Designing a minibinder for S-adenosylmethionine decarboxylase proenzyme

The binder covers a face of β-strands and neighbouring loops on S-adenosylmethionine decarboxylase proenzyme from Bacillales. This surface mixes small and hydrophobic side chains with histidines, aromatic rings and acidic groups.

Target sequence: MDLKNLALGRHVLIEYYGCTTEIIENNGLIEQYMREAADHAGARVVESVFHHFNPYGVSGAVIIAESHLTIHTWPEYDFASVDVYTCGDEVDPSKAADYLSVKLQAKKTELMEIPRGIAGKIKQFANQRDNKKPEKIEMEKSEG

Starting binder sequence: SLKKLIKELLKKVSNEDLDEEDIEVLEELVDKAYKKLGGNGNPTTDALILAIAYDMFSAYIEKKRLNQ

The two are predicted to dock like this:
């Protein structure tokens, strides 16, 4: 990844269609696969929180050193949605997305990537150092 | 504290028409994230607990809405 033309982070949104029902309704398997997906992407897992909604599927998050992965499954539609947000060059969110496509046995996968923290904009506003003004003063004057 | 975080999440979703079962789910989600992340009043950790619980609760509400 060439940081001069990209952002500080990558946010990948993935739709997994036609997943195997028995897999995506299984809380333990989903937590295992999500932690493995983070490892596969090169991320360092810090913690995970997962919950099974009977009959609504599984929702969860894997916290990695400076970002996260999340998943929500709809077993009633054989569908899972995942987001992978990573920072730094050493983590590759597309590897997590590809890993999960295989493990969830998705028949169709759709992916969109959104750059986060656009380098040119960050640099531009950092060079405008003296921008510390009371912009929230006008918010106060809304006289709540 | 756990009670504070539950109240904060309830306020954040106050525009939803929640029944008793929904509130019990919300409380369970906050409690689970609180215990996993080690809630201790640290503002950064508390914010993460709320973000995770909110995301999970939003999915629950969406599932309920789609299945009506």
């Amino acid at each position: 990844m060439d940081l001069k033309n990209l952002a500080l982070g990558r946010h990948v949104l993935i739709e997994y269609y036609g997943c195997t029902t028995e897999i995506i309704e299984n809380n333990g398997l989903i937590e295992q696969y999500m932690r493995e997906a983070a490892d596969h992407a090169g991320a360092r897992v810090v913690e995970s929180v997962f919950h099974h909604f009977n009959p609504y599927g599984v929702s969860g998050a894997v916290i990695i050193a400076e970002s996260h992965l999340t998943i929500h499954t709809w077993p009633e539609y054989d569908f899972a949605s995942v987001d992978v947000y990573t920072c730094g060059d050493e983590v590759d969110p597309s590897k997590a997305a590809d890993y999960l496509s295989v493990k969830l046995q998705a028949k169709k996968t759709e992916l969109m990537e959104i750059p986060r923290g656009i380098a040119g904009k960050i640099k531009q506003f950092a060079n405008q150092r003296d921008n510390k003004k009371p912009e929230k003063i006008e918010m106060e004057k809304s006289e709540g | 504290s756990l009670k504070k975080l539950i109240k904060e999440l309830l306020k954040k979703v106050s525009n939803e028409d929640l029944d008793e079962e929904d509130i019990e789910v919300l409380e369970e989600l906050v409690d689970k994230a609180y215990k996993k992340l080690g809630g201790n009043g640290n503002p950064t950790t508390d914010a993460l607990i709320l973000a995770i619980a909110y995301d999970m609760f939003s999915a629950y509400i969406e599932k309920k809405r789609l299945n009506q």

The 68-residue binder meets this surface with helices 2 and 3. All structures and binding outcomes here are computational predictions, not experimental measurements. Every change is in the binder, and each mutant is compared with the template, the best design so far.

1. Q: Val25 grazes target Phe53, Ile52 rests on target Val49, Ala61 and Ile63, and Ala59 meets target His72. What do V25M, I52F and A59R do? A: They are predicted to impair binding, and the template stays. No reliable pose emerges, though the larger residues at 52 and 59 may crowd the strands.

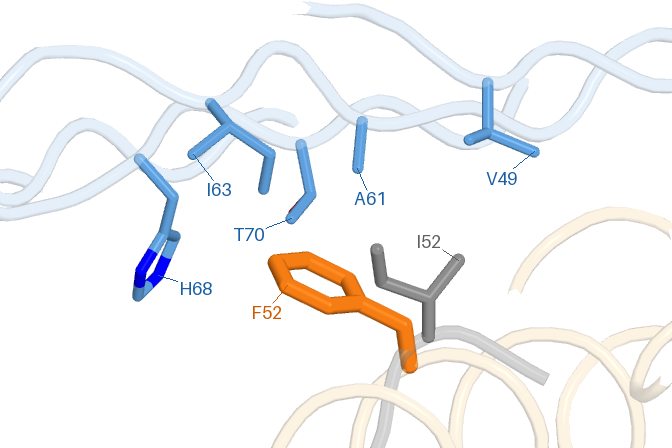
I52F near target Val49, Ala61 and Ile63, with the old side chain gray, the new one orange and target residues blue. Each close-up shows one of several predicted models, with close polar atoms joined by dashes; the text follows the consensus of the predictions, so the two can differ.

2. Q: On helix 3, Leu48 touches target Ile63 and Asp55 hydrogen-bonds to target His72. How does L48M with D55E fare? A: The predicted effect is negative. The mutant's placement is uncertain, but glutamate's extra carbon may put the acid in a less suitable spot.

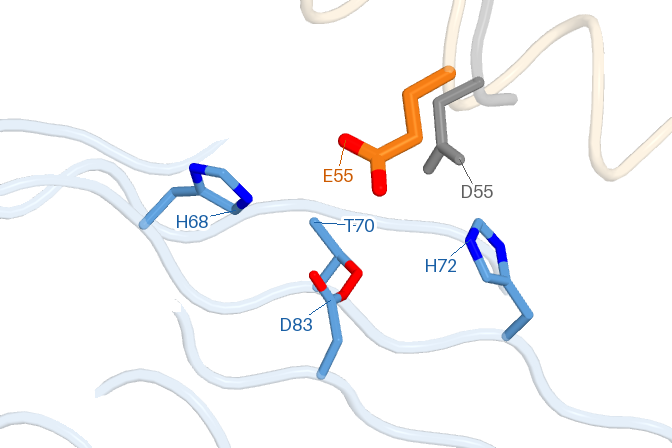
D55E beside target His68, Thr70, His72 and Asp83.

3. Q: What if I52L reshapes the side chain over target Val49, Ala61 and Ile63, while D55A removes the acid bonded to target His72? A: The pair is predicted to weaken binding. There is no dependable structure, but alanine cannot make that side-chain hydrogen bond, a plausible cost.

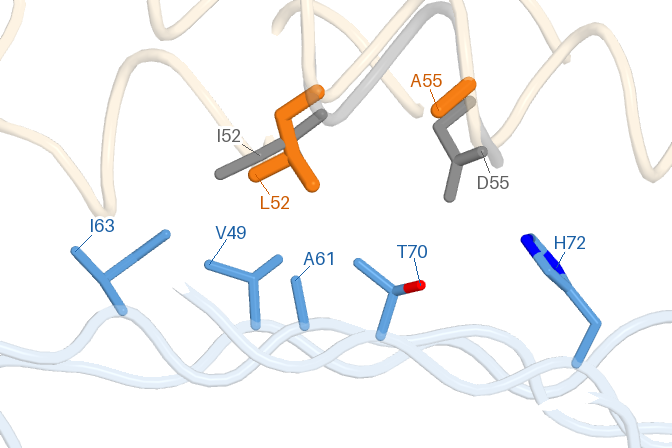
I52L and D55A with target Val49, Ala61, Ile63 and His72.

4. Q: On helix 3, Tyr54 has no lasting target contact, while Lys63 bonds to the target's Thr73 backbone and leans on its Trp74. What follows from Y54A and K63R? A: They are predicted to improve binding, and both enter the template. Arg63 keeps those contacts and adds a hydrogen bond to the target's Tyr56 backbone and a salt bridge to its Glu76. Binder Asn67 also gains a bond to target Tyr77. Arginine's multiple donors probably suit this oxygen-rich patch, although Y54A may contribute.

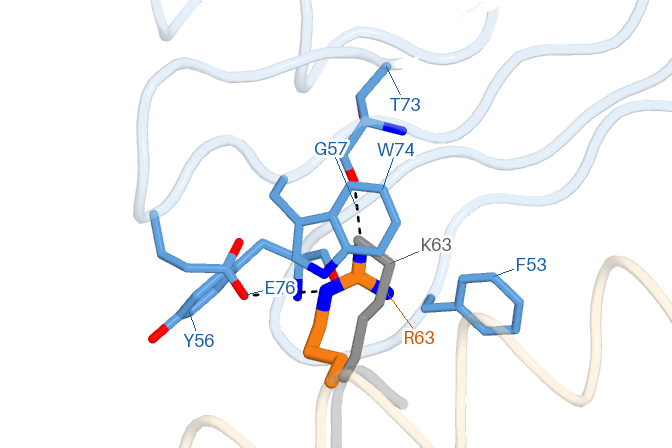
K63R among target Tyr56, Thr73, Trp74 and Glu76.

5. Q: Leu29 on helix 2 lies against target His51 and Phe53, and Arg63 engages target Tyr56, Thr73, Trp74 and Glu76. What about L29I with R63K? A: This is predicted to be deleterious, so arginine stays. The pose is unresolved; lysine may give up the added bonds, and β-branched isoleucine may fit less well.

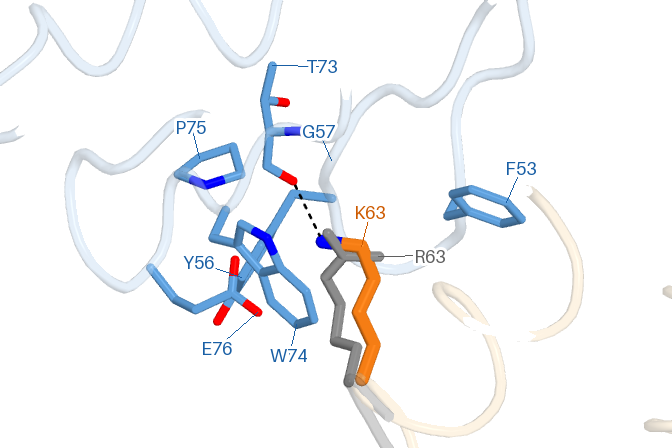
R63K near target Tyr56, Thr73, Trp74 and Glu76.

6. Q: How do L48K and D55A, replacing the partners of target Ile63 and His72, affect the design? A: They are predicted to impair binding. No trustworthy pose shows why, but a charge beside a hydrophobic residue and a missing hydrogen bond could both hurt.

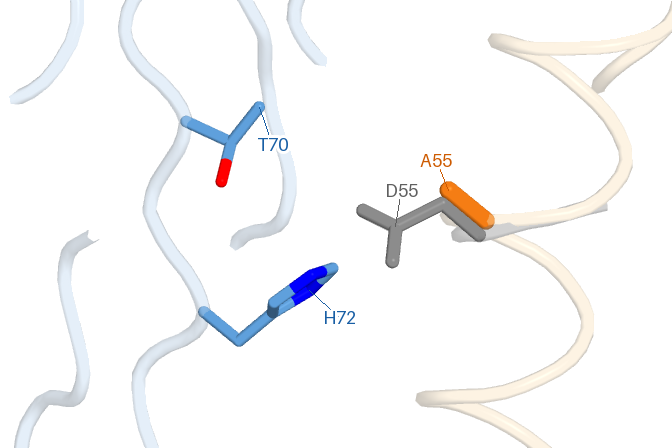
D55A beside target Thr70 and His72.

7. Q: On helix 3, Ala51 lacks a steady partner, while Met56 spans target Val49, Phe50, His51, Ser59 and Gly60. What comes of A51E and M56F? A: They are predicted to strengthen binding greatly and are carried forward. Binder Glu51 hydrogen-bonds to target His68, and Phe56 covers target Val49, His51, Ser59, Gly60 and Ala61. The small residues there probably leave room for a flat ring. Either change, or both, could account for the gain.

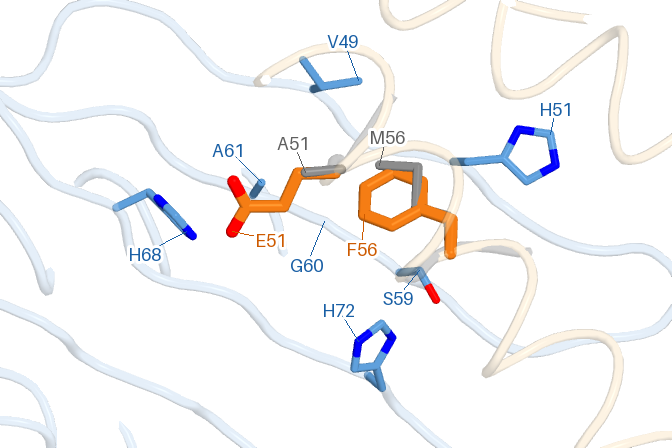
M56F and A51E with target Val49, His51, Ser59, Gly60, Ala61 and His68.

8. Q: Lys32 on helix 2 lies along target Val49 and His51, bonding to that histidine and the target's Phe50 backbone. Ile52 touches target Val49 and Ala61, and Asp55 bonds to target His72. What do K32H, I52L and D55E do? A: The predicted effect is strongly negative. His32 retains only target Val49, Leu52 only target Ala61, and Phe56 loses target His51. Glu55 bonds to target Thr70 and His72 but approaches target Asp83. Lost contacts and charge repulsion probably outweigh the added bond.

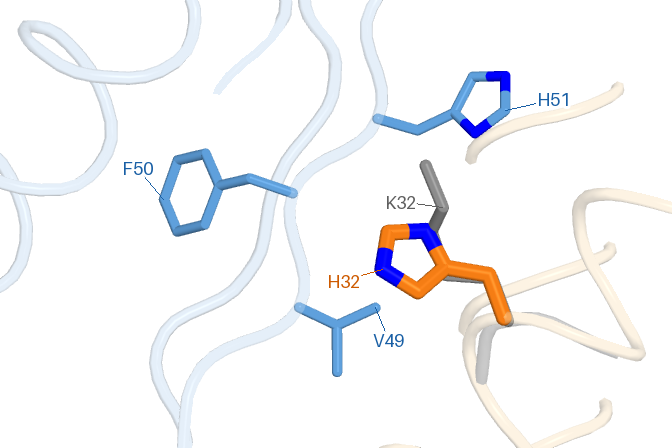
K32H next to target Val49, Phe50 and His51.

9. Q: Leu29 sits on target His51 and Phe53, and Ala33 just brushes target Val49. What happens with L29F and A33L? A: They are predicted to impair binding severely. The complex is too uncertain to read, but two enlargements one turn apart may overfill this face of helix 2.

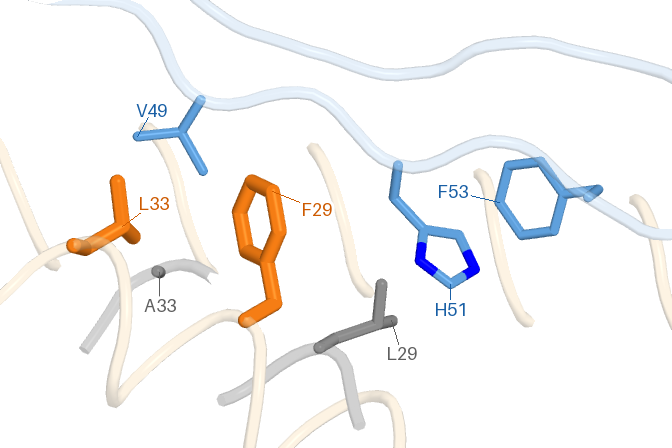
L29F and A33L facing target Val49, His51 and Phe53.

10. Q: Phe56 covers the target strands around Gly60, and Arg63 holds target Thr73, Trp74 and Glu76. How does F56S with R63Y fare? A: It is predicted to be highly deleterious. No clear pose results; presumably serine covers too little surface, while tyrosine cannot replace the salt bridge.

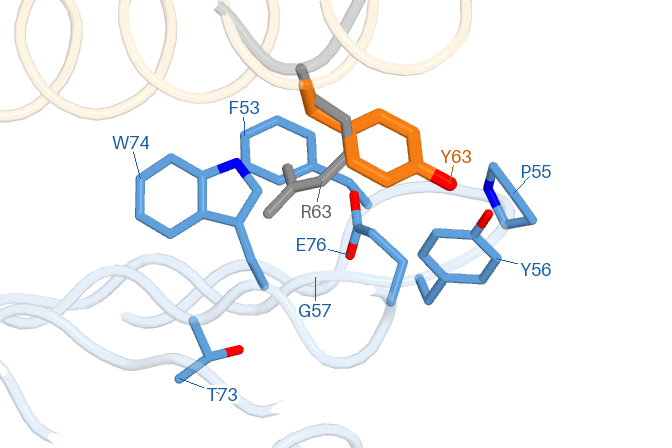
R63Y, overlaid on the template's pose, near target Thr73, Trp74 and Glu76.

11. Q: Lys4 on helix 1 has no steady target contact, while Val25 and Ala33 only skim target Phe53 and Val49, respectively. What about K4A, V25M and A33V? A: The set is predicted to be beneficial and joins the template. Met25 now nestles against target Phe53, while Val33 remains marginal. Leu48 gains target His68, Lys36 trades a backbone bond with target Ser48 for packing, and Glu28 and Leu37 loosen from target His51 and Val49. Methionine's reach may help, though it is not tested alone; in mutant 1, its companions may have masked any benefit.

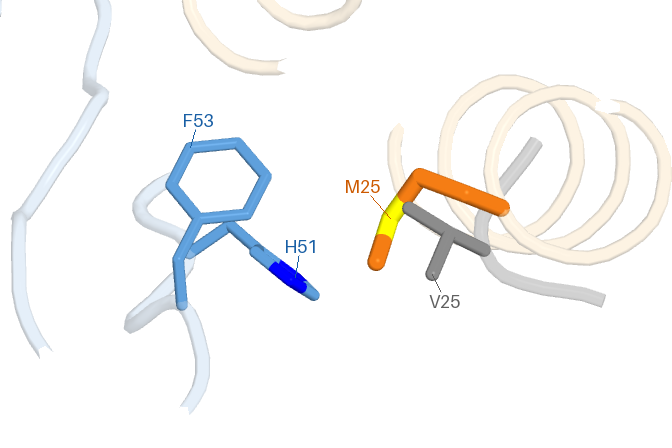
V25M beside target His51 and Phe53.

12. Q: Met25 contacts target Phe53, and Glu28 lightly touches target His51. What follows from M25R and E28P? A: They are predicted to weaken binding sharply. Neither new residue holds a target contact, Lys32 and Phe56 lose some packing, and Glu51 loses its bond to target His68. Proline may distort helix 2, and arginine may replace methionine's hydrophobic contact poorly.

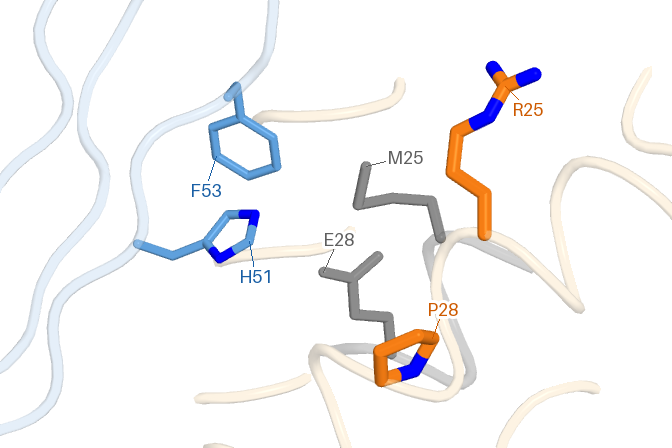
M25R and E28P near target His51 and Phe53.

13. Q: Leu29 meets target His51 and Phe53, and Lys32 bonds to the target's His51 and Phe50 backbone. What do L29H and K32R do? A: The predicted effect is large and negative. Without a reliable pose the cause is conjecture: histidine makes a hydrophobic contact more polar, and arginine may not fit lysine's bonding site.

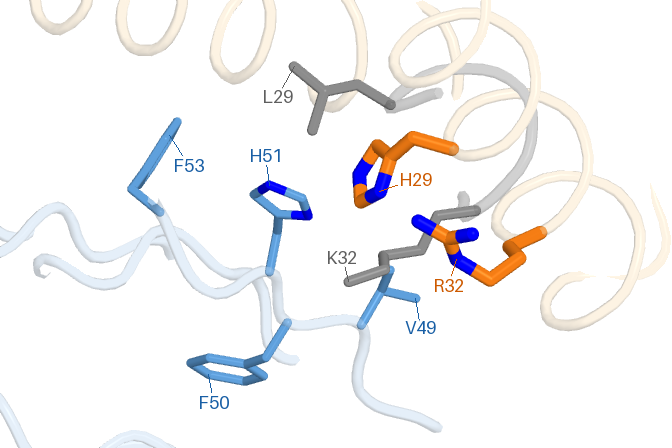
K32R and L29H with target Val49, Phe50, His51 and Phe53.

14. Q: Phe56 spans target Val49, His51, Ser59, Gly60 and Ala61, and Glu62 rests on target Trp74. How does F56L with E62T compare? A: It is predicted to impair binding greatly. Leu56 retains only target Ser59, whereas Thr62 still meets target Trp74. Among other shifts, Met25 leaves target Phe53, while Arg63 gains that ring and target Gly57. Reduced coverage at 56 seems the likeliest cause.

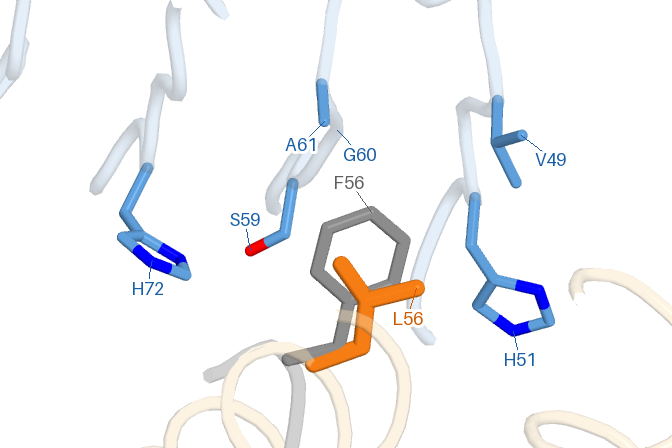
F56L over target Val49, His51, Ser59, Gly60 and Ala61.

15. Q: Leu29 touches target His51 and Phe53, Leu37 touches target Glu47 and Ile63, and Arg63 pairs with target Glu76. What comes of L29I, L37W and R63M? A: They are predicted to be strongly deleterious. No settled pose explains this, but methionine cannot form the salt bridge, and tryptophan may be too bulky.

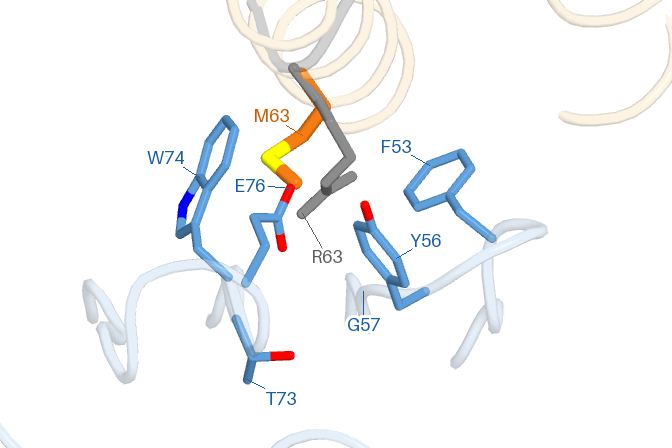
R63M, overlaid on the template's pose, beside target Thr73, Trp74 and Glu76.

16. Q: Phe56 lies over the target strands, and Leu66, farther along helix 3, leans on target Trp74. What about F56A with L66Q? A: They are predicted to weaken binding substantially. Ala56 only grazes target Phe53, Ser59 and His72, and Gln66 only skims target Trp74 and Tyr77. Glu28 regains target His51, but Leu48 loses target His68. Diminished hydrophobic packing at both changed sites probably explains the decline.

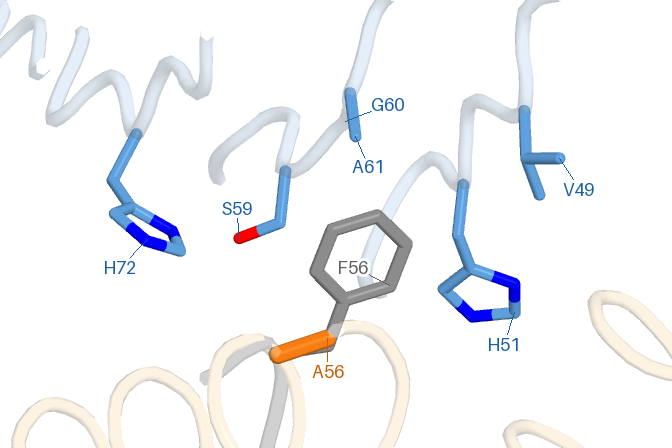
F56A over target Val49, His51, Ser59, Ala61 and His72.

The best design is mutant 11, which carries K4A, V25M, A33V, A51E, Y54A, M56F and K63R. It is predicted to bind far better than the starting binder, with a confidently modelled interface.

Final binder sequence: SLKALIKELLKKVSNEDLDEEDIEMLEELVDKVYKKLGGNGNPTTDALILEIAADFFSAYIERKRLNQ

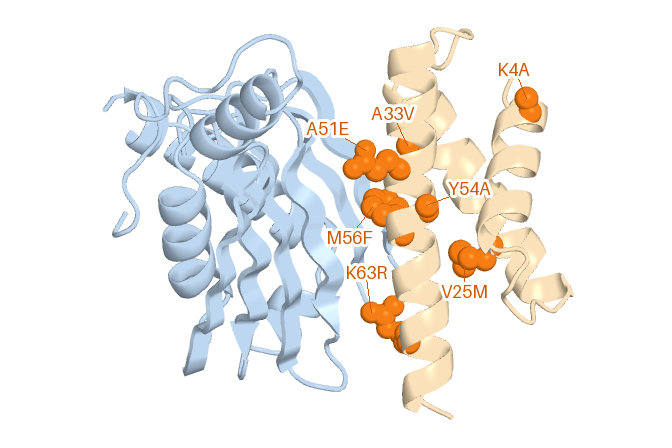
The final complex, with the target pale blue, the binder pale orange and side chains that differ from the start as orange spheres.

On helix 3, the predictions favor phenylalanine at 56 over the target's small strand residues, with hydrophobic Leu48 and Ile52 nearby. They favor glutamate at 51 for target His68, the shorter aspartate at 55 for target His72, arginine at 63 for target Thr73 and Glu76, and leucine at 66 for target Trp74. On helix 2, they favor hydrophobic Met25 and Leu29 against target Phe53, with Lys32 bonding to target Phe50 and His51. Binder Lys36, never varied, pairs with target Glu47.

Because the changes come in groups, these individual preferences remain inferences. With that caution, the predictions favor avoiding smaller residues at 56, loss of charge at 63, alanine or glutamate at 55, proline in helix 2, and replacement of Leu29, Lys32 or Ile52, even by similar side chains.